User: Which surface of the target does this antibody Fv cover? The target is a PEP-utilising enzyme C-terminal domain-containing protein.

Target: MVKLMIPFARTPDEGRRVIAIMNEMGLVQGQNDLEIYAMCEIPSNVIFADEFLKIFDGYSIGSNDLTQLTLGVDRDSTLVAHIFDERNDAVKRMLKMAIDACKKEGKYIGICGQAPSDYPEITEFLVENGISSISLNPDSVLKMRQVVVELEKRLV

Starting Fv: VH: EVQLVQSGAEVKKPGSSVKVSCKASGGSFSSYIHSWVRQAPGQGLEWMGGIRPSFGTLNYAQKFQGRVTITADESTSTAYMELSSLRSEDTAVYYCARYRRSAVYDSISWGQGTLVTVSS VL: NFMLTQPHSVSESPGKTVTISCTRSSGSDGSTSVYWYQQRPGSAPTTVIYRDDKRPSGVPDRFSGSIDSSSNSASLTISGLKTEDEADYYCQSRDWKKDVYVFGGGTKLTVL

Folding the sequences together gives this model.
């Protein structure tokens, strides 16, 4: 299965334009099982999720960028880097909103990045809310698989 | 144009089990939800459960919880439904259906149905 | 879980219009889009409406779907009735929180 991920689609109109360009290049959504996802990394992706999901087959959360833009901070700035926290309640609310939107539409939502590996609390939250997949770094796979298995037993 | 081909009709005794297969062609098998729906004679459609192999999602209707087992074999593109402790009221046509939502179309395909008759 | 209630039967003359209702039970804050299926005797169901109001390729435009959020209901409307429309019709929805599917009880359409 081939999945293409489109970063930084700020508006549904931008999303439609990207899909149209891809179609012109021969990458036709649904042809040969091609799925085209948007990265969920800008607050507008969360707020306007219902419109984006009419265009895209699902979401992949960019937790680093979503955190930066939700909290209005630049993680690379020494002045405000200490405010960056992927476990912040506002970020968690954004994550839940995105997951619920995809569940409501029956569409894929995954996450890539370091947050699930760095913060077992985030992995627990994502599983409890029904995320479709979590990309983990190789060094933590066995530990996180056990956590996910135990969480799934409790969520029954 | 996906075709779903189900196993043939079966006659079973009360208390036994039946396992119906549904072989799919076309598309990625694992990204679809593979559902089982039954229809007793003269009755309506009744959802039994479904599996989405790509995420290990498996859900059963409460009525069948504990008696139904739904599985999938990706290597053969075949979904299975097993119903145990059969009763005469389990006599029905059992359908498989395959669903996937996309931005362009919903892919919805139905198998031809499998008659399972439960009689003494 | 919620239930979907349909009339048991409806009848109408060729050329006329019929509407089949599908009413969702109260407490159904997790339900999603409505699908409509046609089933002729001895056949597997086929989809006539998906996502509330959309027609698959090959379904005549005299089939239409609608939603009335205020009454918690969906409707299938068939205009210009033909004798070939005589069939059983089922609505379906999903509880997205529990990821389970619910069918309506079905409506027998008779074209006299």
């Amino acid at each position: 299965m081939v999945k293409l991920m489109i970063p930084f689609a700020r508006t549904p109109d931008e999303g439609r334009r990207v899909i149209a360009i891809m179609n012109e290049m021969g990458l036709v959504q649904g042809q040969n099982d091609l799925e085209i996802y948007a990265m969920c990394e800008i607050p507008s992706n969360v707020i306007f999720a219902d419109e984006f999901l009419k265009i895209f087959d699902g979401y992949s959360i960019g937790s680093n960028d979503l955190t930066q833009l939700t909290l209005g901070v630049d993680r690379d700035s020494t002045l405000v880097a200490h405010i960056f926290d992927e476990r912040n309640d506002a970020v968690k609310r954004m994550l839940k909103m995105a997951i619920d939107a995809c569940k409501k539409e029956g569409k894929y939502i995954g996450i890539c990045g370091q947050a699930p590996s760095d913060y077992p609390e985030i992995t627990e939250f994502l599983v409890e809310n029904g995320i479709s997949s979590i990309s983990l770094n190789p060094d933590s796979v066995l530990k996180m698989r056990q956590v996910v298995v135990e969480l799934e037993k409790r969520l029954v | 144009e996906v075709q779903l081909v189900q196993s043939g009709a079966e006659v079973k005794k009360p208390g036994s089990s039946v396992k119906v297969s549904c072989k799919a062609s076309g598309g990625s098998f694992s990204s679809y939800i593979h559902s089982w729906v039954r229809q007793a004679p003269g009755q309506g459609l009744e959802w039994m459960g479904g599996i989405r192999p790509s995420f290990g999602t498996l859900n059963y209707a409460q009525k069948f919880q504990g008696r139904v087992t739904i599985t999938a074999d990706e290597s053969t593109s075949t979904a299975y439904m097993e119903l145990s402790s059969l009763r005469s009221e389990d006599t029905a046509v059992y359908y498989c259906a395959r669903y996937r939502r996309s931005a362009v179309y919903d892919s919805i395909s139905w198998g031809q149905g499998t008659l399972v008759t439960v009689s003494s | 879980n919620f239930m979907l209630t349909q009339p048991h039967s409806v009848s109408e003359s060729p050329g006329k219009t019929v509407t089949i209702s599908c009413t969702r039970s109260s407490g159904s804050d997790g339900s999603t889009s409505v699908y409509w299926y046609q089933q002729r005797p001895g056949s597997a169901p086929t989809t006539v409406i998906y996502r509330d109001d959309k027609r698959p390729s090959g379904v005549p435009d005299r089939f239409s779907g609608s939603i009335d959020s205020s009454s918690n209901s969906a409707s299938l409307t068939i205009s210009g009735l033909k004798t070939e429309d005589e069939a059983d019709y089922y609505c379906q929805s999903r509880d997205w929180k529990k990821d389970v599917y619910v069918f309506g009880g079905g409506t027998k359409l008779t074209v006299l």

Reply: It covers a lysine-rich helix end and the neighboring loops and strands. Heavy-chain loops reach target Asp33, Glu105 and Tyr108, while light-chain CDR-L3 meets the helix at target Lys103 and Lys104. Numbering is sequential along each chain. Every structure here is computed, and every binding outcome is inferred from those models rather than measured. Each mutant is compared with the reference, the best design so far.

User: Is light-chain Thr32 to Gln worth pursuing?

Reply: Not for binding, which is predicted to stay about the same. In CDR-L1, threonine grazes target Lys104, and the longer glutamine hydrogen-bonds to its backbone. That brings no evident gain, so the reference stands.

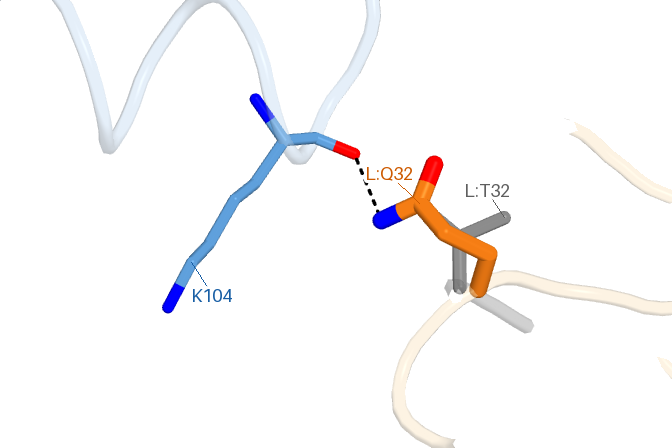
Light-chain Thr32 to Gln, with the old side chain gray, the new one orange and target Lys104 blue. Throughout, dashed lines are the polar contacts of just the one model drawn; the discussion ignores those that don't recur across predictions.

User: After heavy-chain Ser102 to Gln and light-chain Arg94 to Tyr, does binding go down?

Reply: Yes, predicted binding goes down. Ser102 in CDR-H3 only brushes target Asp57 and Lys107, whereas Arg94 in CDR-L3 hydrogen-bonds to the backbone of target Lys103 and Lys104. The mutant cannot be placed reliably. Losing arginine's bonds is a plausible cause, though the swaps are not separated.

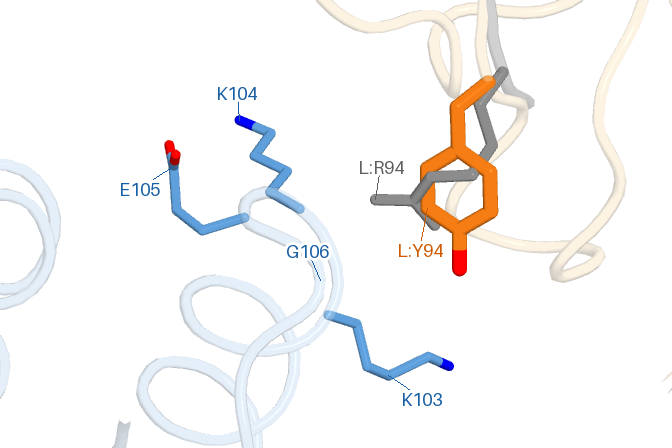
Light-chain Arg94 to Tyr beside target Lys103 and Lys104.

User: Would heavy-chain Gly27 to Glu and Phe55 to Lys be a step backward?

Reply: Yes, modelled binding worsens greatly, and the pose is uncertain. Gly27 in CDR-H1 lies near target Asp33, which glutamate might repel. Phe55 in CDR-H2 rests against target Tyr108 and Ser132, where a charged lysine may be a poor substitute for an aromatic ring.

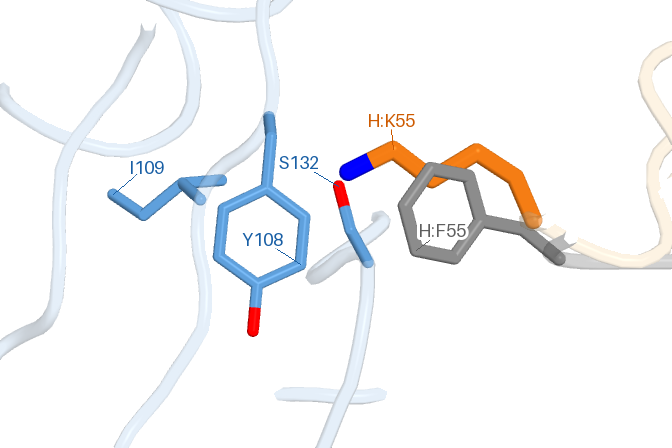
Heavy-chain Phe55 to Lys, overlaid on the reference pose, near target Tyr108 and Ser132.

User: Is it true that heavy-chain Ser28 to Gly with light-chain Ser33 to Tyr leaves binding unaffected?

Reply: No, binding is predicted to rise, and this becomes the reference. Ser28's backbone hydrogen bond to target Asp33 disappears, but the pose shifts and the backbones of heavy-chain Phe29, Ser30 and Ser31 bond to that aspartate instead. Light-chain Tyr33 skims target Glu105, where serine had no lasting contact. Heavy-chain Arg100 loses its salt bridge to target Asp33, and heavy-chain Ala103 its backbone bond to target Asp57. Glycine's flexibility may let CDR-H1 cradle the aspartate, but either swap could be responsible.

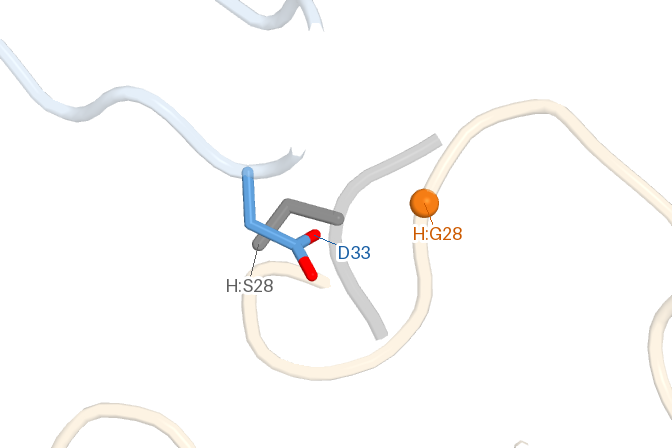
Heavy-chain Ser28 to Gly near target Asp33, with the old binder overlaid on the new pose.

User: Does heavy-chain Arg52 to Tyr damage the interface?

Reply: Yes, binding is expected to suffer badly, and no dependable pose emerges. Arg52 in CDR-H2 forms a salt bridge with target Glu35 and a hydrogen bond to the backbone of target Gly106. Neutral tyrosine cannot supply the charge, which probably explains the loss.

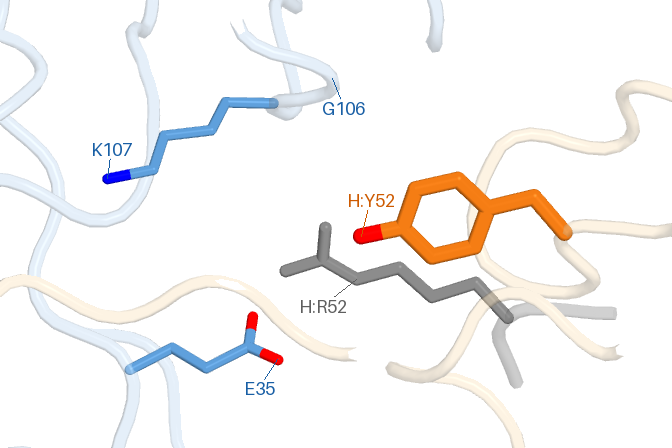
Heavy-chain Arg52 to Tyr beside target Glu35 and Gly106.

User: Is heavy-chain Ser54 to Glu with light-chain Trp96 to Gln worth pursuing?

Reply: No, it is predicted to bind far worse, with no clear placement. Ser54 in CDR-H2 nestles against target Met1 and hydrogen-bonds to target Glu35 and, through backbone, Lys3. Trp96 in CDR-L3 lies across target Asp100, Lys103 and Lys104. Glutamate may repel Glu35, while glutamine lacks tryptophan's broad packing face.

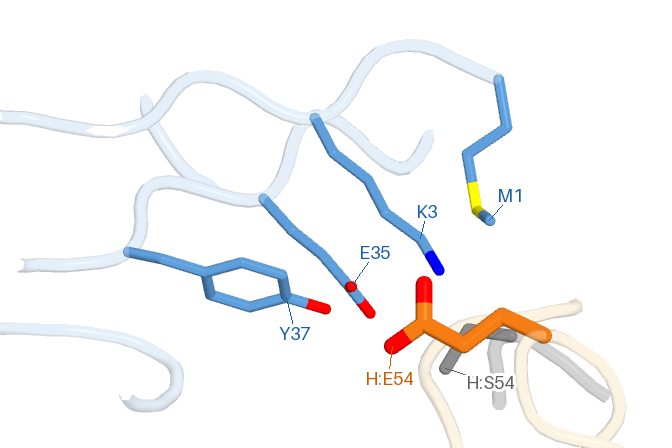
Heavy-chain Ser54 to Glu, overlaid on the reference pose, near target Met1, Lys3 and Glu35.

User: With heavy-chain Arg52 to Gln and light-chain Trp96 to Asp, does binding fall?

Reply: Yes, computed binding falls steeply, leaving the pose unresolved. Glutamine cannot keep the salt bridge to target Glu35, and aspartate would replace a large ring with negative charge near target Asp100. Both could contribute.

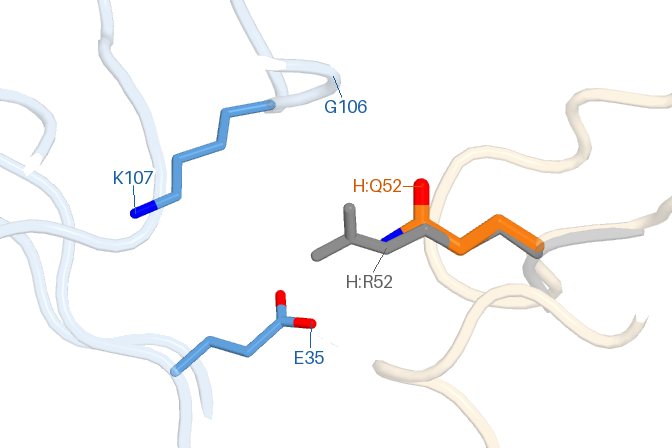
Heavy-chain Arg52 to Gln, overlaid on the reference pose, near target Glu35 and Gly106.

User: Would heavy-chain Ser54 to Phe be a step backward?

Reply: Yes, a large one in the prediction, with no trustworthy pose. This swap isolates Ser54. Phenylalanine removes the hydroxyl suited to target Glu35 and is probably too bulky beside target Met1 and Lys3. Crowding could apply to the earlier glutamate too.

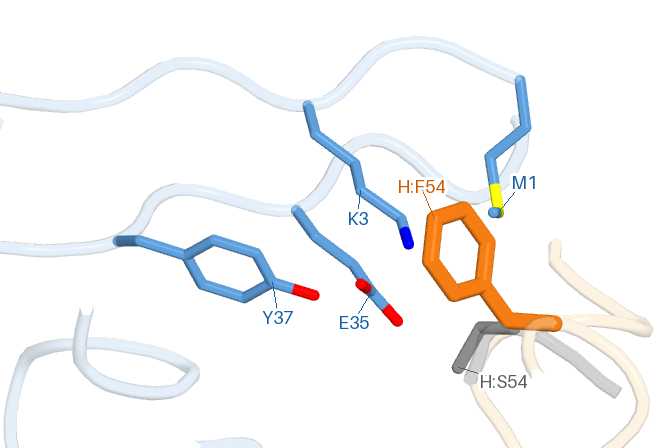
Heavy-chain Ser54 to Phe, overlaid on the reference pose, near target Met1, Lys3 and Glu35.

User: Would heavy-chain Ser31 to Arg with light-chain Tyr33 to Leu leave binding unaffected?

Reply: No, predicted binding drops sharply, and the placement is doubtful. Ser31 sits against target Asp33 and Glu35, bonding to Asp33 through both backbone and side chain. Arginine may not fit there despite its complementary charge. Tyr33 only grazes target Glu105, but its replacement could also matter.

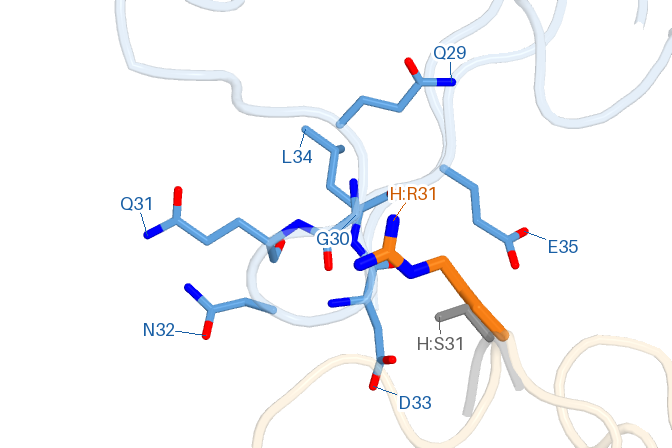
Heavy-chain Ser31 to Arg, overlaid on the reference pose, near target Asp33 and Glu35.

User: Can you tell whether light-chain Arg94 to Asn damages the interface?

Reply: Yes, modelled binding suffers. Asparagine, apparently too short, loses arginine's bonds to the backbone of target Lys103 and Lys104. The pose shifts, and heavy-chain Phe29, Ser30 and Ser31 lose their backbone bonds to target Asp33. Heavy-chain Arg100 regains its salt bridge there and Ser31 meets target Met1, evidently without compensating.

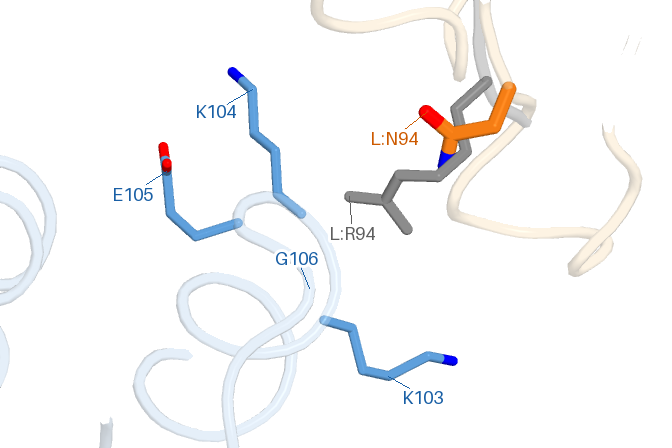
Light-chain Arg94 to Asn beside target Lys103 and Lys104.

User: Is heavy-chain Phe55 to Ile with light-chain Arg94 to Asp worth pursuing?

Reply: No, expected binding is much weaker, with no reliable pose. In the reference, Phe55 leans on target Lys107 and Tyr108, and branched isoleucine may fit them less well. Aspartate's side chain cannot donate arginine's hydrogen bonds to the target helix.

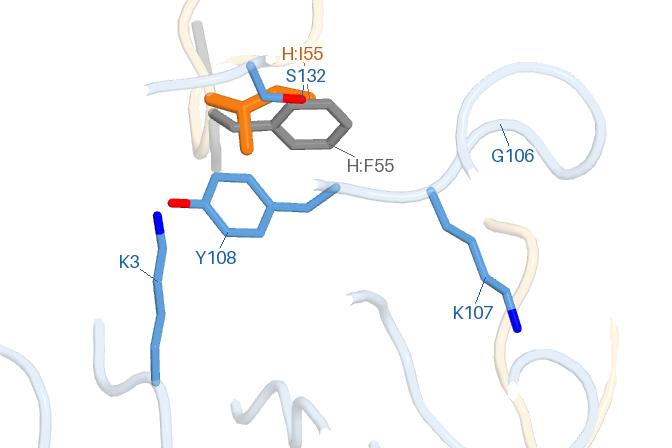
Heavy-chain Phe55 to Ile beside target Lys107 and Tyr108.

User: After heavy-chain Pro53 to Leu, does binding go down?

Reply: No, predicted binding goes up greatly, making this the reference. Neither residue at this CDR-H2 position steadily touches the target. Elsewhere, light-chain Lys97 gains a backbone hydrogen bond to target Lys103, and heavy-chain framework Glu74 approaches the like-charged target Asp33. These contacts hardly explain so large a gain. Removing proline may relax the loop between heavy-chain Arg52 and Ser54.

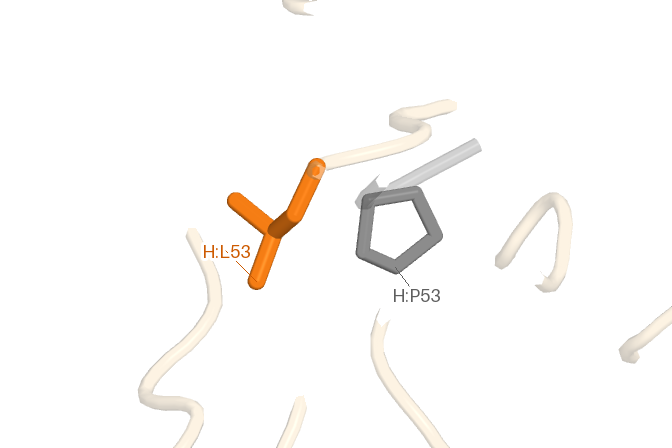
Heavy-chain Pro53 to Leu, with no target residue close enough to draw.

User: Would heavy-chain Tyr99 to Leu and Arg101 to Leu be a step backward?

Reply: Yes, computed binding worsens severely. In CDR-H3, position 99 has no persistent contact either way. Arg101 forms a salt bridge with target Glu105, bonds to its backbone and lies against target Lys107 despite their like charges. Leu101 merely rests on target Gly106. The pose shifts, bringing heavy-chain Ala103 against target Ile55 and breaking CDR-H1's backbone bonds to target Asp33. Losing arginine seems the likelier cause, though Tyr99 may support the loop.

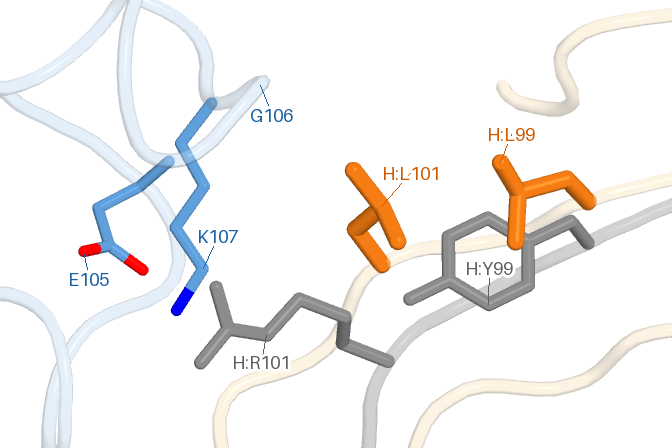
Heavy-chain Arg101 to Leu and Tyr99 to Leu, with target Glu105, Gly106 and Lys107.

User: Is binding unaffected by heavy-chain Arg100 to His with light-chain Arg94 to Lys?

Reply: No, it is predicted to plunge, and the pose is unclear. Arg100 in CDR-H3 lies against target Gly30, which histidine may not reach. Lysine keeps Arg94's charge but lacks the forked guanidinium that suits the target's backbone carbonyls. Their effects cannot be separated.

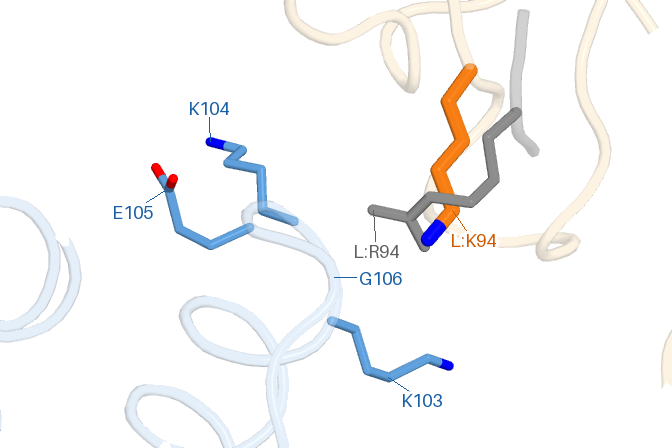
Light-chain Arg94 to Lys beside target Lys103 and Lys104.

User: Does heavy-chain Tyr32 to Arg harm the interface?

Reply: Yes, modelled binding suffers heavily, with no convincing placement. Tyr32 only brushes target Asp33, so its contacts do not explain this. The ring may help shape CDR-H1.

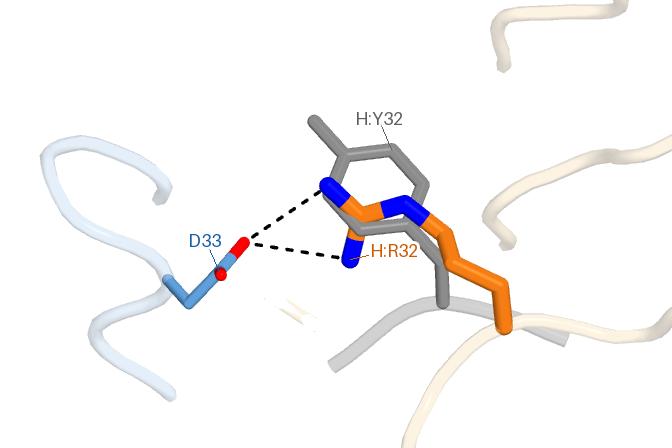
Heavy-chain Tyr32 to Arg near target Asp33.

User: Is heavy-chain Ile33 to Leu with heavy-chain Gly56 to Asp worth pursuing?

Reply: Yes, it is predicted to bind better and becomes the reference. Position 33 in CDR-H1 makes no steady contact before or after, while Asp56 in CDR-H2 adds a faint touch on target Ser132. Heavy-chain Arg100 gains a hydrogen bond to the backbone of target Leu34. The benefit may be indirect and could come from either swap.

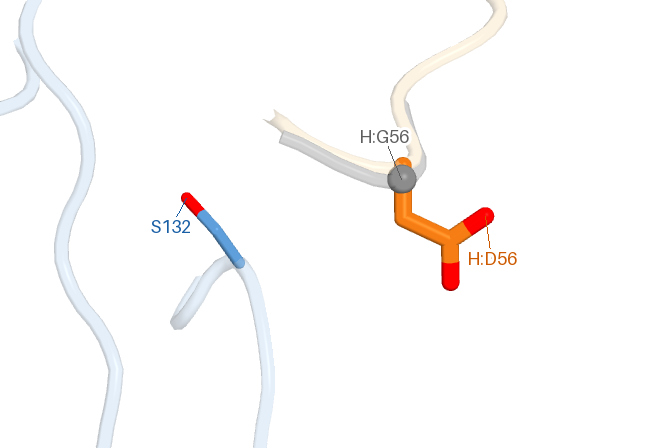
Heavy-chain Gly56 to Asp near target Ser132.

User: Would heavy-chain Arg100 to Trp with light-chain Trp96 to His be a step backward?

Reply: Yes, expected binding is far worse, with no settled pose. Tryptophan cannot reproduce Arg100's salt bridge to target Asp57 and may lose the bond to target Leu34. Histidine offers less surface than Trp96 to target Asp100, Lys103 and Lys104.

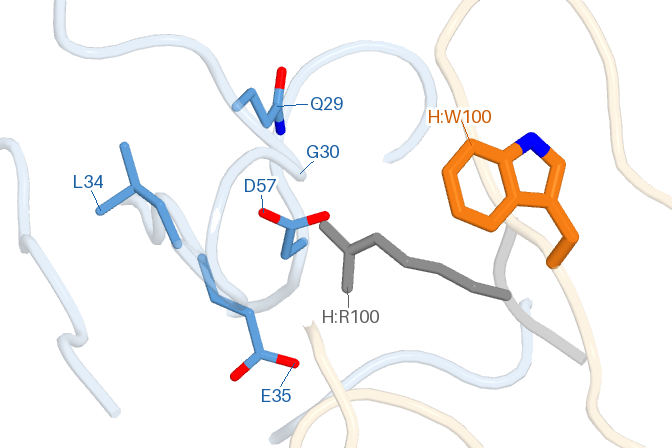
Heavy-chain Arg100 to Trp, overlaid on the reference pose, near target Leu34 and Asp57.

User: Which design ranks best overall, and what does this target want?

Reply: The best carries heavy-chain Ser28 to Gly, Ile33 to Leu, Pro53 to Leu and Gly56 to Asp, plus light-chain Ser33 to Tyr. Its interface is confidently modelled, and its predicted binding is far better than the starting Fv's.

Best design: VH: EVQLVQSGAEVKKPGSSVKVSCKASGGGFSSYLHSWVRQAPGQGLEWMGGIRLSFDTLNYAQKFQGRVTITADESTSTAYMELSSLRSEDTAVYYCARYRRSAVYDSISWGQGTLVTVSS VL: NFMLTQPHSVSESPGKTVTISCTRSSGSDGSTYVYWYQQRPGSAPTTVIYRDDKRPSGVPDRFSGSIDSSSNSASLTISGLKTEDEADYYCQSRDWKKDVYVFGGGTKLTVL

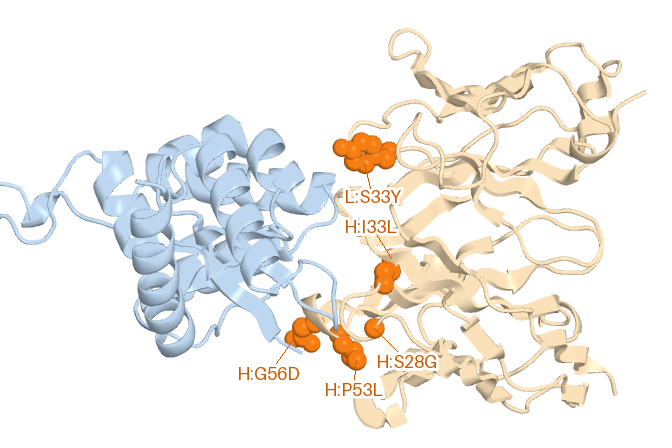
The final complex, with the target pale blue, the binder pale orange and side chains that differ from the start as orange spheres.

On the heavy chain, the predictions favor small polar residues where the fit is close. Ser31 joins the backbones of Phe29 and Ser30 around target Asp33, and Ser54 bonds to target Glu35. They favor arginine at heavy-chain positions 52, 100 and 101, suited to target Glu35, Asp57 and Glu105 respectively, although Arg52's bridge is seen in an earlier reference rather than among the final contacts. Heavy-chain Phe55 supplies a ring against target Lys107 and Tyr108, with leucine preferred over proline at nearby position 53.

On the light chain, they favor Arg94 bonding to the backbone of target Lys103 and Lys104, Trp96 spread across that helix, and Tyr33 packing against and hydrogen-bonding to target Glu105.

The clearest things to avoid, from single swaps, are bulk at heavy-chain Ser54, arginine in place of heavy-chain Tyr32, and loss of heavy-chain Arg52 or light-chain Arg94. Preferences at the other contact positions rest on paired swaps and are less certain.